Designing an antibody Fv against an ABM domain protein

The starting design was an antibody Fv, modelled against an ABM domain-containing protein from Verrucomicrobiales.

Target: MVFVNLQLRIKKGLESEFIEELNVLLKETRAYEGCHAVYFIQNQDDPSNLEFCSKWDSRQHYENYLQWRIDSGILEDVSNRYGDGDPVWRYFDLVSEF

Starting design: VH: EVQLVQSGAEVKKPGESLRISCKGSGYDFTGNLQEWVRQMPGKGLEWMGDIFPRIGRKTYSPSFQGHVTISADKSISTAYLQWSSLKASDTAMYYCARRVSIGGQIFYYWGQGTLVTVSS VL: DIVMTQTPLSLPVTPGEPASISCKSSQSLYNWYTHSDSLTWYLQKPGQSPQLLIYWASNRASGVPDRFSGSGSGTDFTLKISRVEAEDVGVYYCQNRVGIVKTFGQGTKLEIK

Residues are numbered sequentially along each chain, without an antibody scheme. Binder residues are labelled heavy or light, and unlabelled residues are the target's. All structures and outcomes here are a model's predictions, not measurements, and real binding may differ.

The Fv sat across two helical stretches and a loop. CDR-H2 met the stretch from Glu21 to Glu28, with salt bridges from heavy Arg54 to Glu28 and from heavy Arg57 to Glu21 and Asp77. CDR-H1, CDR-H3 and the light chain lay along the stretch from Ile70 to Arg81, and CDR-L1 reached on to the loop around Asp86. Each trial was made from, and compared with, the parent, meaning the best design so far.

Trial 1. Mutating heavy Ser101 to Asn left the score about level with the parent's. In CDR-H3, serine had rested against Asp71, whereas asparagine only grazed Ile70 and Asp71. The larger polar group found no hydrogen-bond partner, and the parent was kept.

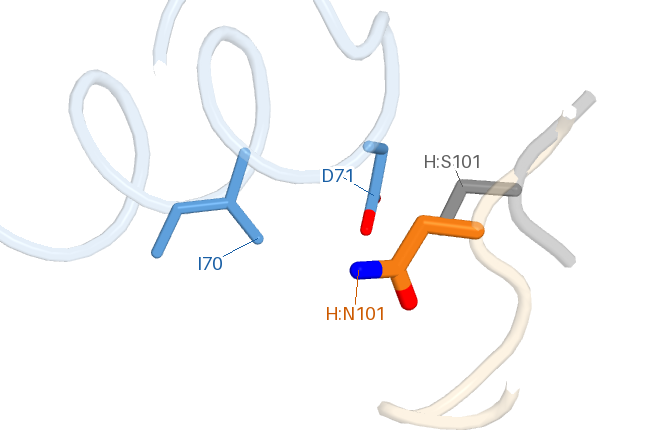
Heavy Ser101 to Asn near Ile70 and Asp71, with the old side chain gray, the new one orange and target residues blue. These views use one predicted model apiece and draw its polar contacts as dashes; the text goes by what most predictions agree on, which may be fewer bonds.

Trial 2. Heavy Arg54 to Asn, heavy Ser101 to Ala and light Ser38 to Arg together scored far below the parent. Heavy Asn54 hydrogen-bonded to Glu28 but lost the salt bridge and the Ile74 contact, while heavy Ala101 stayed against Asp71. Light Arg38, in CDR-L1, exchanged a hydrogen bond to Asn80 for a salt bridge to Glu76. The pose shifted and light Trp56 lost Glu76, so the bulky arginine may have displaced an existing partner.

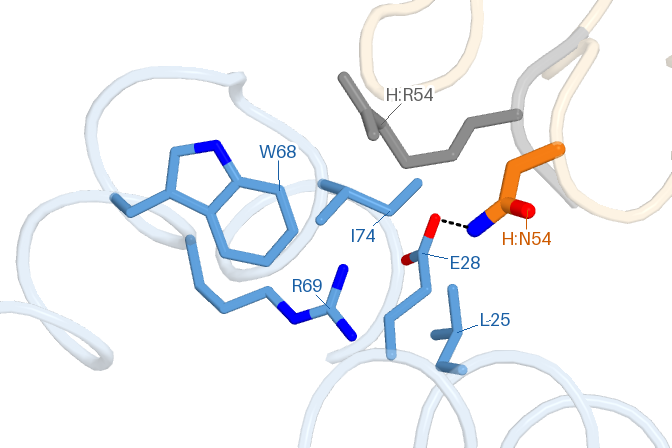
Heavy Arg54 to Asn, with Leu25, Glu28 and Ile74.

Trial 3. With heavy Arg99 to Trp, light Thr34 to Arg and light Trp56 to Leu, predicted binding was weaker. Heavy Arg99 had formed a salt bridge with Glu76, and light Trp56 in CDR-L2 had hydrogen-bonded to it. Neither replacement held any lasting contact. Light Arg34 made its own bridge to Glu76, where threonine had only brushed it, but this apparently did not compensate.

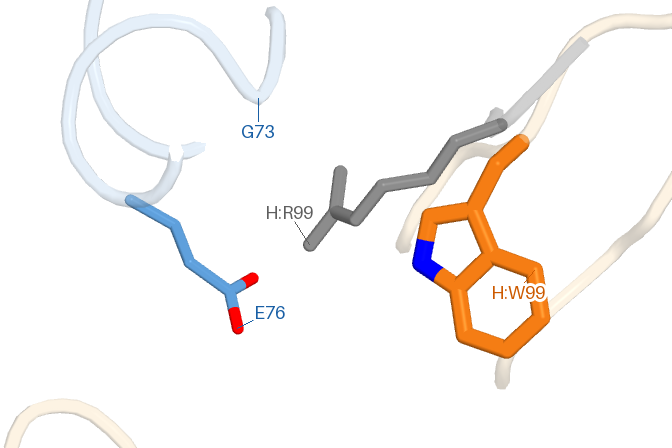
Heavy Arg99 to Trp, with Gly73 and Glu76.

Trial 4. The combination of heavy Asn32 to Gly, heavy Phe52 to Pro and heavy Arg99 to Leu scored below the parent. These mutations removed, respectively, a hydrogen bond to the Ser72 backbone, packing against Ile74 and the Glu76 salt bridge. The replacements only skimmed the surface from Ser72 to Ile74, and any of the losses could have mattered.

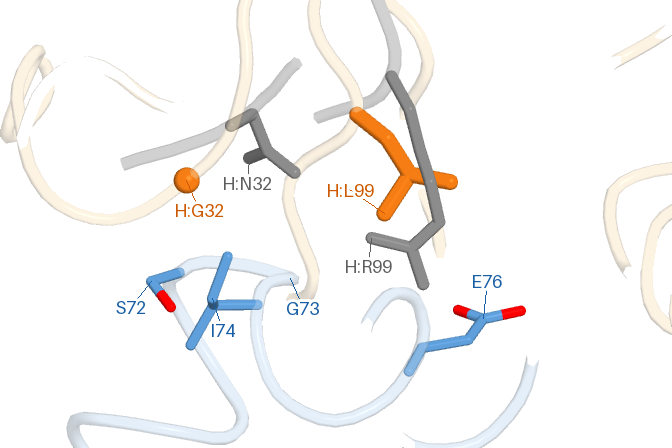
Heavy Arg99 to Leu and heavy Asn32 to Gly, with Ser72, Gly73, Ile74 and Glu76.

Trial 5. Heavy Phe52 to Tyr with heavy Arg57 to Lys weakened predicted binding. Tyrosine kept Ile74, reached Leu25 and hydrogen-bonded to Glu28. Lysine kept the positive charge but lost both salt bridges, and nearby heavy Thr59 lost its hydrogen bond to Arg81. Arginine's broad guanidinium group probably spans Glu21 and Asp77 better than an amine can, although this mutation was not tested alone.

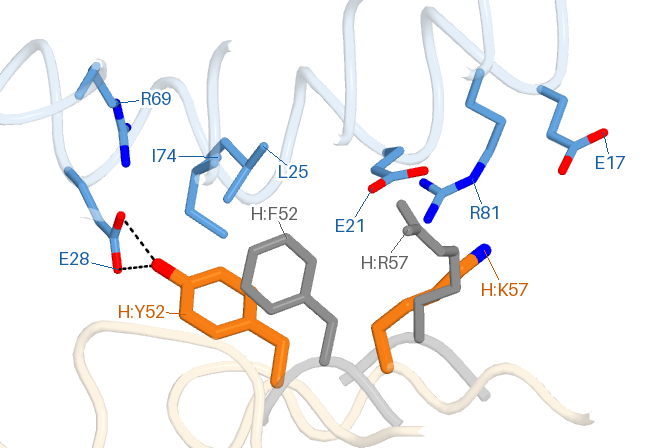
Heavy Arg57 to Lys and heavy Phe52 to Tyr, with Glu21, Leu25, Glu28, Ile74 and Arg81.

Trial 6. Heavy Gly31 to Met and heavy Ser101 to Thr made little difference to the score. Methionine lay against Trp68 and Ser72, where the CDR-H1 glycine had made only faint contact. Threonine turned simple contact with Asp71 into a hydrogen bond to its backbone. The added interactions brought no evident gain and were not carried forward.

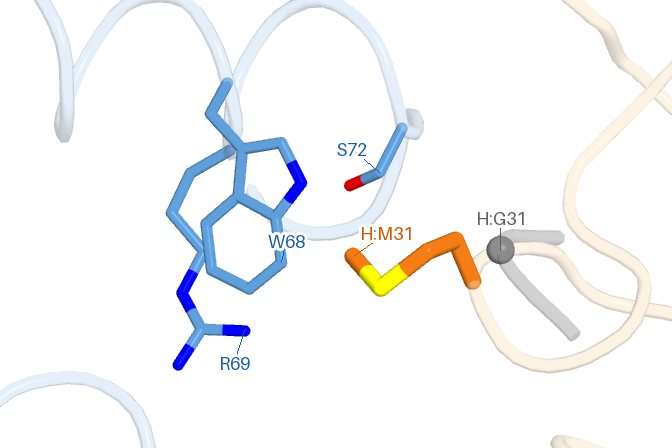
Heavy Gly31 to Met, with Trp68, Arg69 and Ser72.

Trial 7. Light Ser38 to Pro, on its own, scored below the parent. Serine had hydrogen-bonded to Asn80, while proline merely leaned on Glu76. Proline cannot donate a hydrogen bond and restricts the backbone, and either property could be costly where CDR-L1 meets this polar surface.

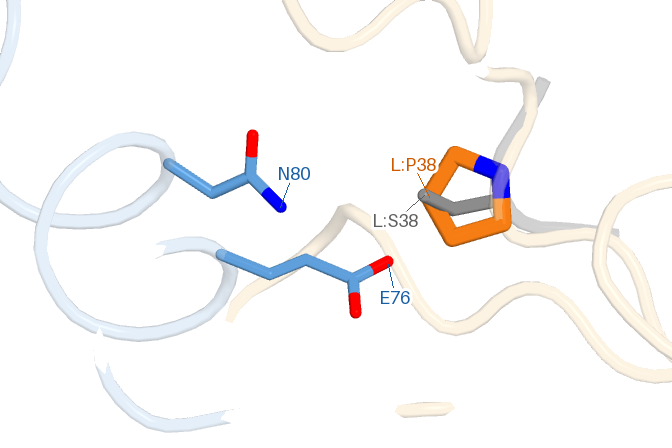
Light Ser38 to Pro near Glu76 and Asn80, with the old binder laid onto the new pose.

Trial 8. After light Arg97 to Tyr, predicted binding was essentially unchanged, and the parent stayed. This CDR-L3 position hydrogen-bonded to Asn80 through its backbone both before and after. A main-chain contact can survive a very different side chain, which probably explains the tolerance.

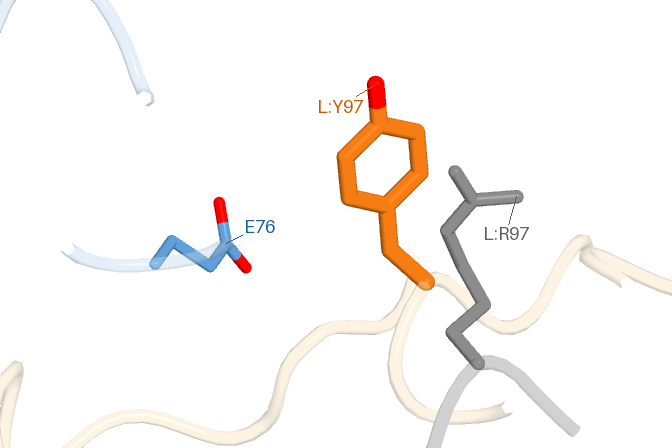
Light Arg97 to Tyr, with Glu76.

Trial 9. Heavy Arg54 to Leu scored above the parent and replaced it. Leucine gave up the Glu28 salt bridge and the Ile74 contact, and settled against Val24 and Glu28. Heavy Phe52 also gained Leu25, and heavy Arg99 bonded to the Ile70 backbone. An exposed salt bridge competes with water, so covering the helix's nonpolar face may have been worth more. The polar asparagine of trial 2 would not have offered that cover.

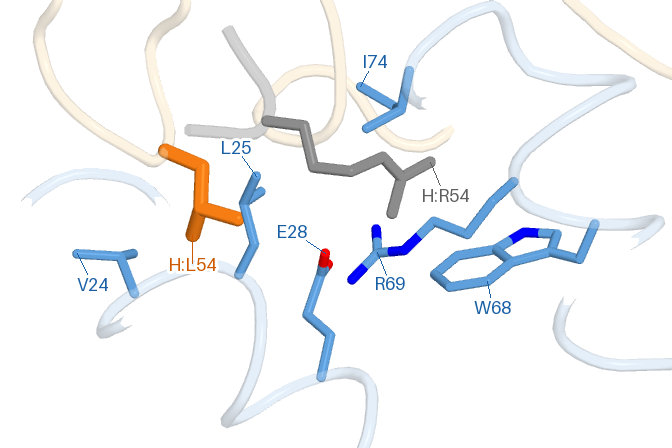
Heavy Arg54 to Leu, with Val24, Leu25, Glu28 and Ile74.

Trial 10. Predicted binding weakened with heavy Asn32 to Asp, heavy Ile106 to Gln and light Val98 to Leu. Aspartate stayed against Ile74 but lost the hydrogen bond to the Ser72 backbone, plausibly because it lacks asparagine's donor group. Glutamine bonded to the Asp71 backbone in place of isoleucine's packing, and leucine touched Asn80 as valine had. Heavy Arg99 also moved its backbone partners from Ile70 and Asp71 to Ser72 and Gly73.

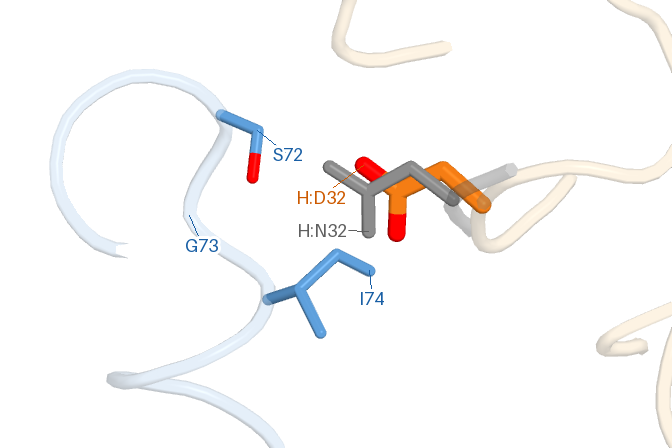
Heavy Asn32 to Asp, with Ser72, Gly73 and Ile74.

Trial 11. Heavy Ser101 to Gly with light Tyr33 to Trp scored about the same as the parent, which was retained. Glycine made a main-chain hydrogen bond with Asp71, while heavy Ile106 lost contact there. Tryptophan met the same residues as tyrosine, namely Leu8, Leu75, Ser79 and Pro87, so the larger ring fitted without gaining partners.

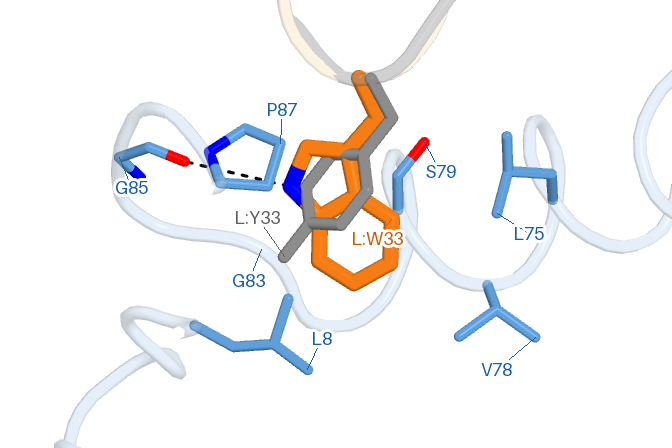
Light Tyr33 to Trp, with Leu8, Leu75, Ser79 and Pro87.

Trial 12. Light Trp32 to Ser, light Tyr33 to Trp and light Gly99 to Ser strengthened predicted binding, and all were carried forward. Light Ser32 hydrogen-bonded to Asp86, where a ring had simply rested. Light Trp33 kept tyrosine's contacts, added Val78 and Gly83, and bonded to the Gly85 backbone. Light Ser99 came just within reach of Asn80, which glycine had not. Compared with trial 11, this suggests that a smaller neighbour let the tryptophan seat more deeply, though no mutation was isolated.

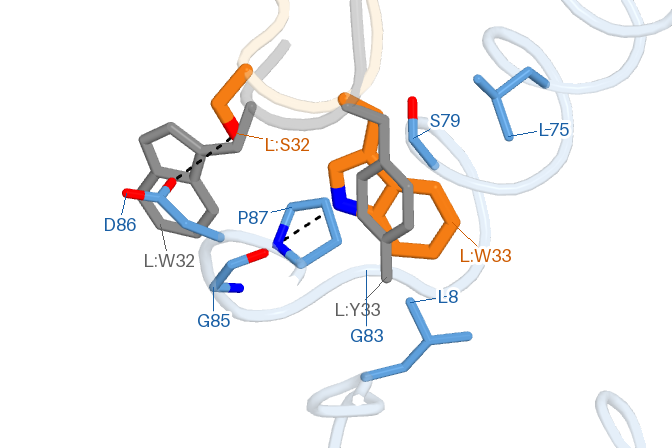
Light Tyr33 to Trp and light Trp32 to Ser, with Leu8, Leu75, Gly85, Asp86 and Pro87.

Trial 13. Heavy Arg57 to Lys, heavy Ser101 to Ile and light Asn31 to Pro gave much weaker predicted binding. The variant could not be placed reliably, so its contacts were unknown. In the parent, these positions had supplied the bridges to Glu21 and Asp77, contact with Asp71, and hydrogen bonds to Ser79 and Asn80. Disturbing all these regions at once may have been too much.

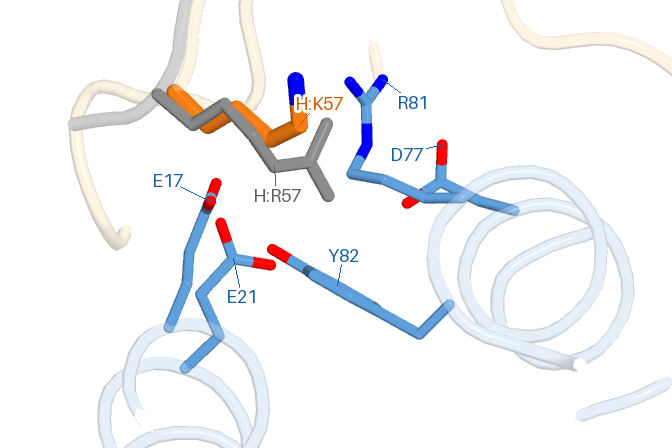
Heavy Arg57 to Lys near Glu21, Asp77 and Arg81, with the variant laid onto the parent's pose.

Trial 14. Heavy Ile106 to Leu plus light Thr34 to Ile scored below the parent. Both positions kept their partners, Asp71 for the first and Leu75 and Glu76 for the second, so their own contacts did not explain the drop. The cost may have been indirect, since heavy Arg99 lost its hydrogen bonds to the backbone of Ile70 and Asp71, as in trial 10.

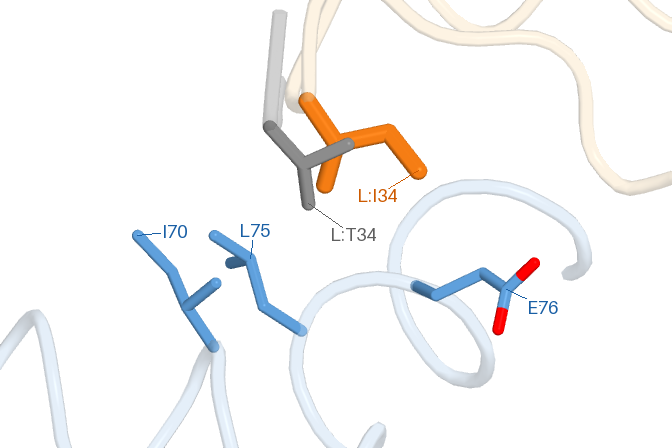
Light Thr34 to Ile, with Ile70, Leu75 and Glu76.

Trial 15. A variant with heavy Phe52 to Thr, light Asn31 to Arg and light Ser32 to Thr scored far below the parent. Heavy Thr52 lost Leu25 and hardly reached Ile74. Light Arg31 lay against Glu76, abandoning the hydrogen bonds to Ser79 and Asn80. Light Thr32 preserved the bond to Asp86, making the other two mutations the likelier causes.

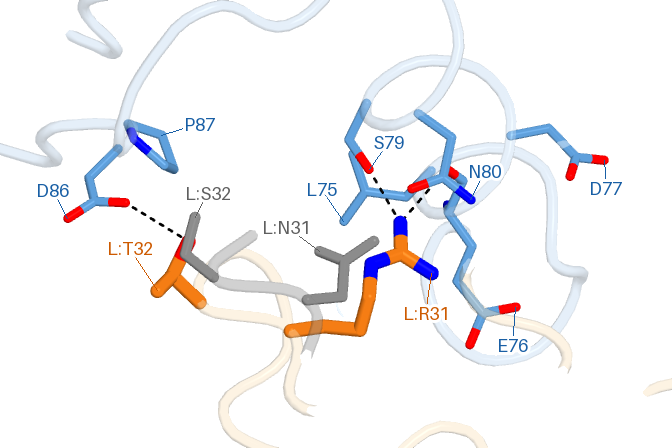
Light Asn31 to Arg and light Ser32 to Thr, with Glu76, Ser79, Asn80 and Asp86.

Trial 16. Heavy Ile55 to Leu with light Val98 to Gly scored above the parent and was kept. Leucine retained Glu21 and Leu25 and added Val24, perhaps because its more distant branch point suited the helix face. Glycine lost a main-chain hydrogen bond to Asn80, and light Asn31 and light Trp56 lost their bonds to Asn80 and Glu76. Better nonpolar packing may have outweighed these losses, but the mutations were not separated.

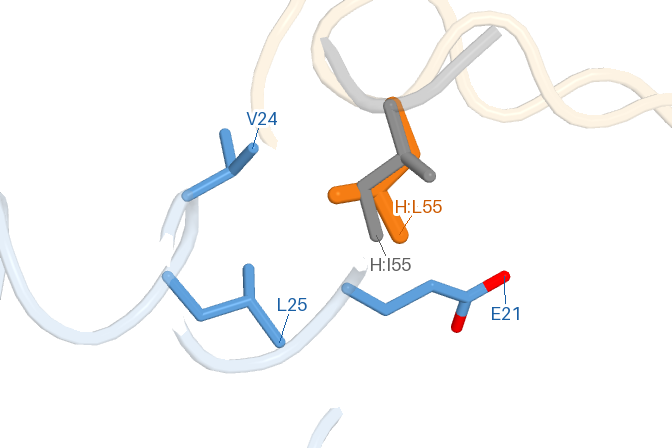
Heavy Ile55 to Leu, with Glu21, Val24 and Leu25.

This design was the best overall. It scored far above the start and had a confidently predicted interface. Its mutations were heavy Arg54 to Leu and Ile55 to Leu, and light Trp32 to Ser, Tyr33 to Trp, Val98 to Gly and Gly99 to Ser.

Final design: VH: EVQLVQSGAEVKKPGESLRISCKGSGYDFTGNLQEWVRQMPGKGLEWMGDIFPLLGRKTYSPSFQGHVTISADKSISTAYLQWSSLKASDTAMYYCARRVSIGGQIFYYWGQGTLVTVSS VL: DIVMTQTPLSLPVTPGEPASISCKSSQSLYNSWTHSDSLTWYLQKPGQSPQLLIYWASNRASGVPDRFSGSGSGTDFTLKISRVEAEDVGVYYCQNRGSIVKTFGQGTKLEIK

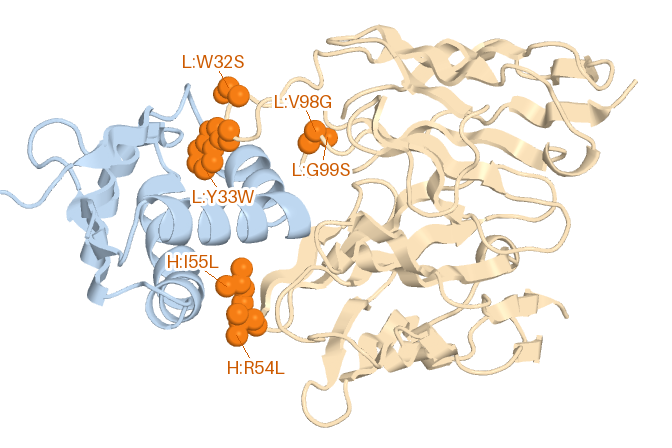
The final complex, with the target pale blue, the binder pale orange and side chains that differ from the start as orange spheres.

The predictions favored nonpolar cover for Val24, Leu25 and Ile74, from leucines at heavy 54 and 55 and phenylalanine at heavy 52. They also favored tryptophan at light 33, among Leu8, Leu75, Val78 and Pro87, when paired with a small hydrogen-bonding neighbour at light 32 for Asp86.

For the polar surface, they favored arginine at heavy 57 for Glu21 and Asp77, and at heavy 99 for Glu76 and the nearby backbone. Asparagines at heavy 32 and light 31 and serine at light 38 supplied hydrogen bonds. Heavy 101 tolerated several small residues, and light 97 accepted tyrosine.

The clearest thing to avoid was proline at light 38. Designs also scored lower when they put arginine into CDR-L1, shrank heavy Phe52, or replaced heavy Arg57, Arg99 or Ile106, though those mutations always came with others. On this acidic surface, the predictions favored a few well-placed charges and close nonpolar packing over a salt bridge at every opportunity.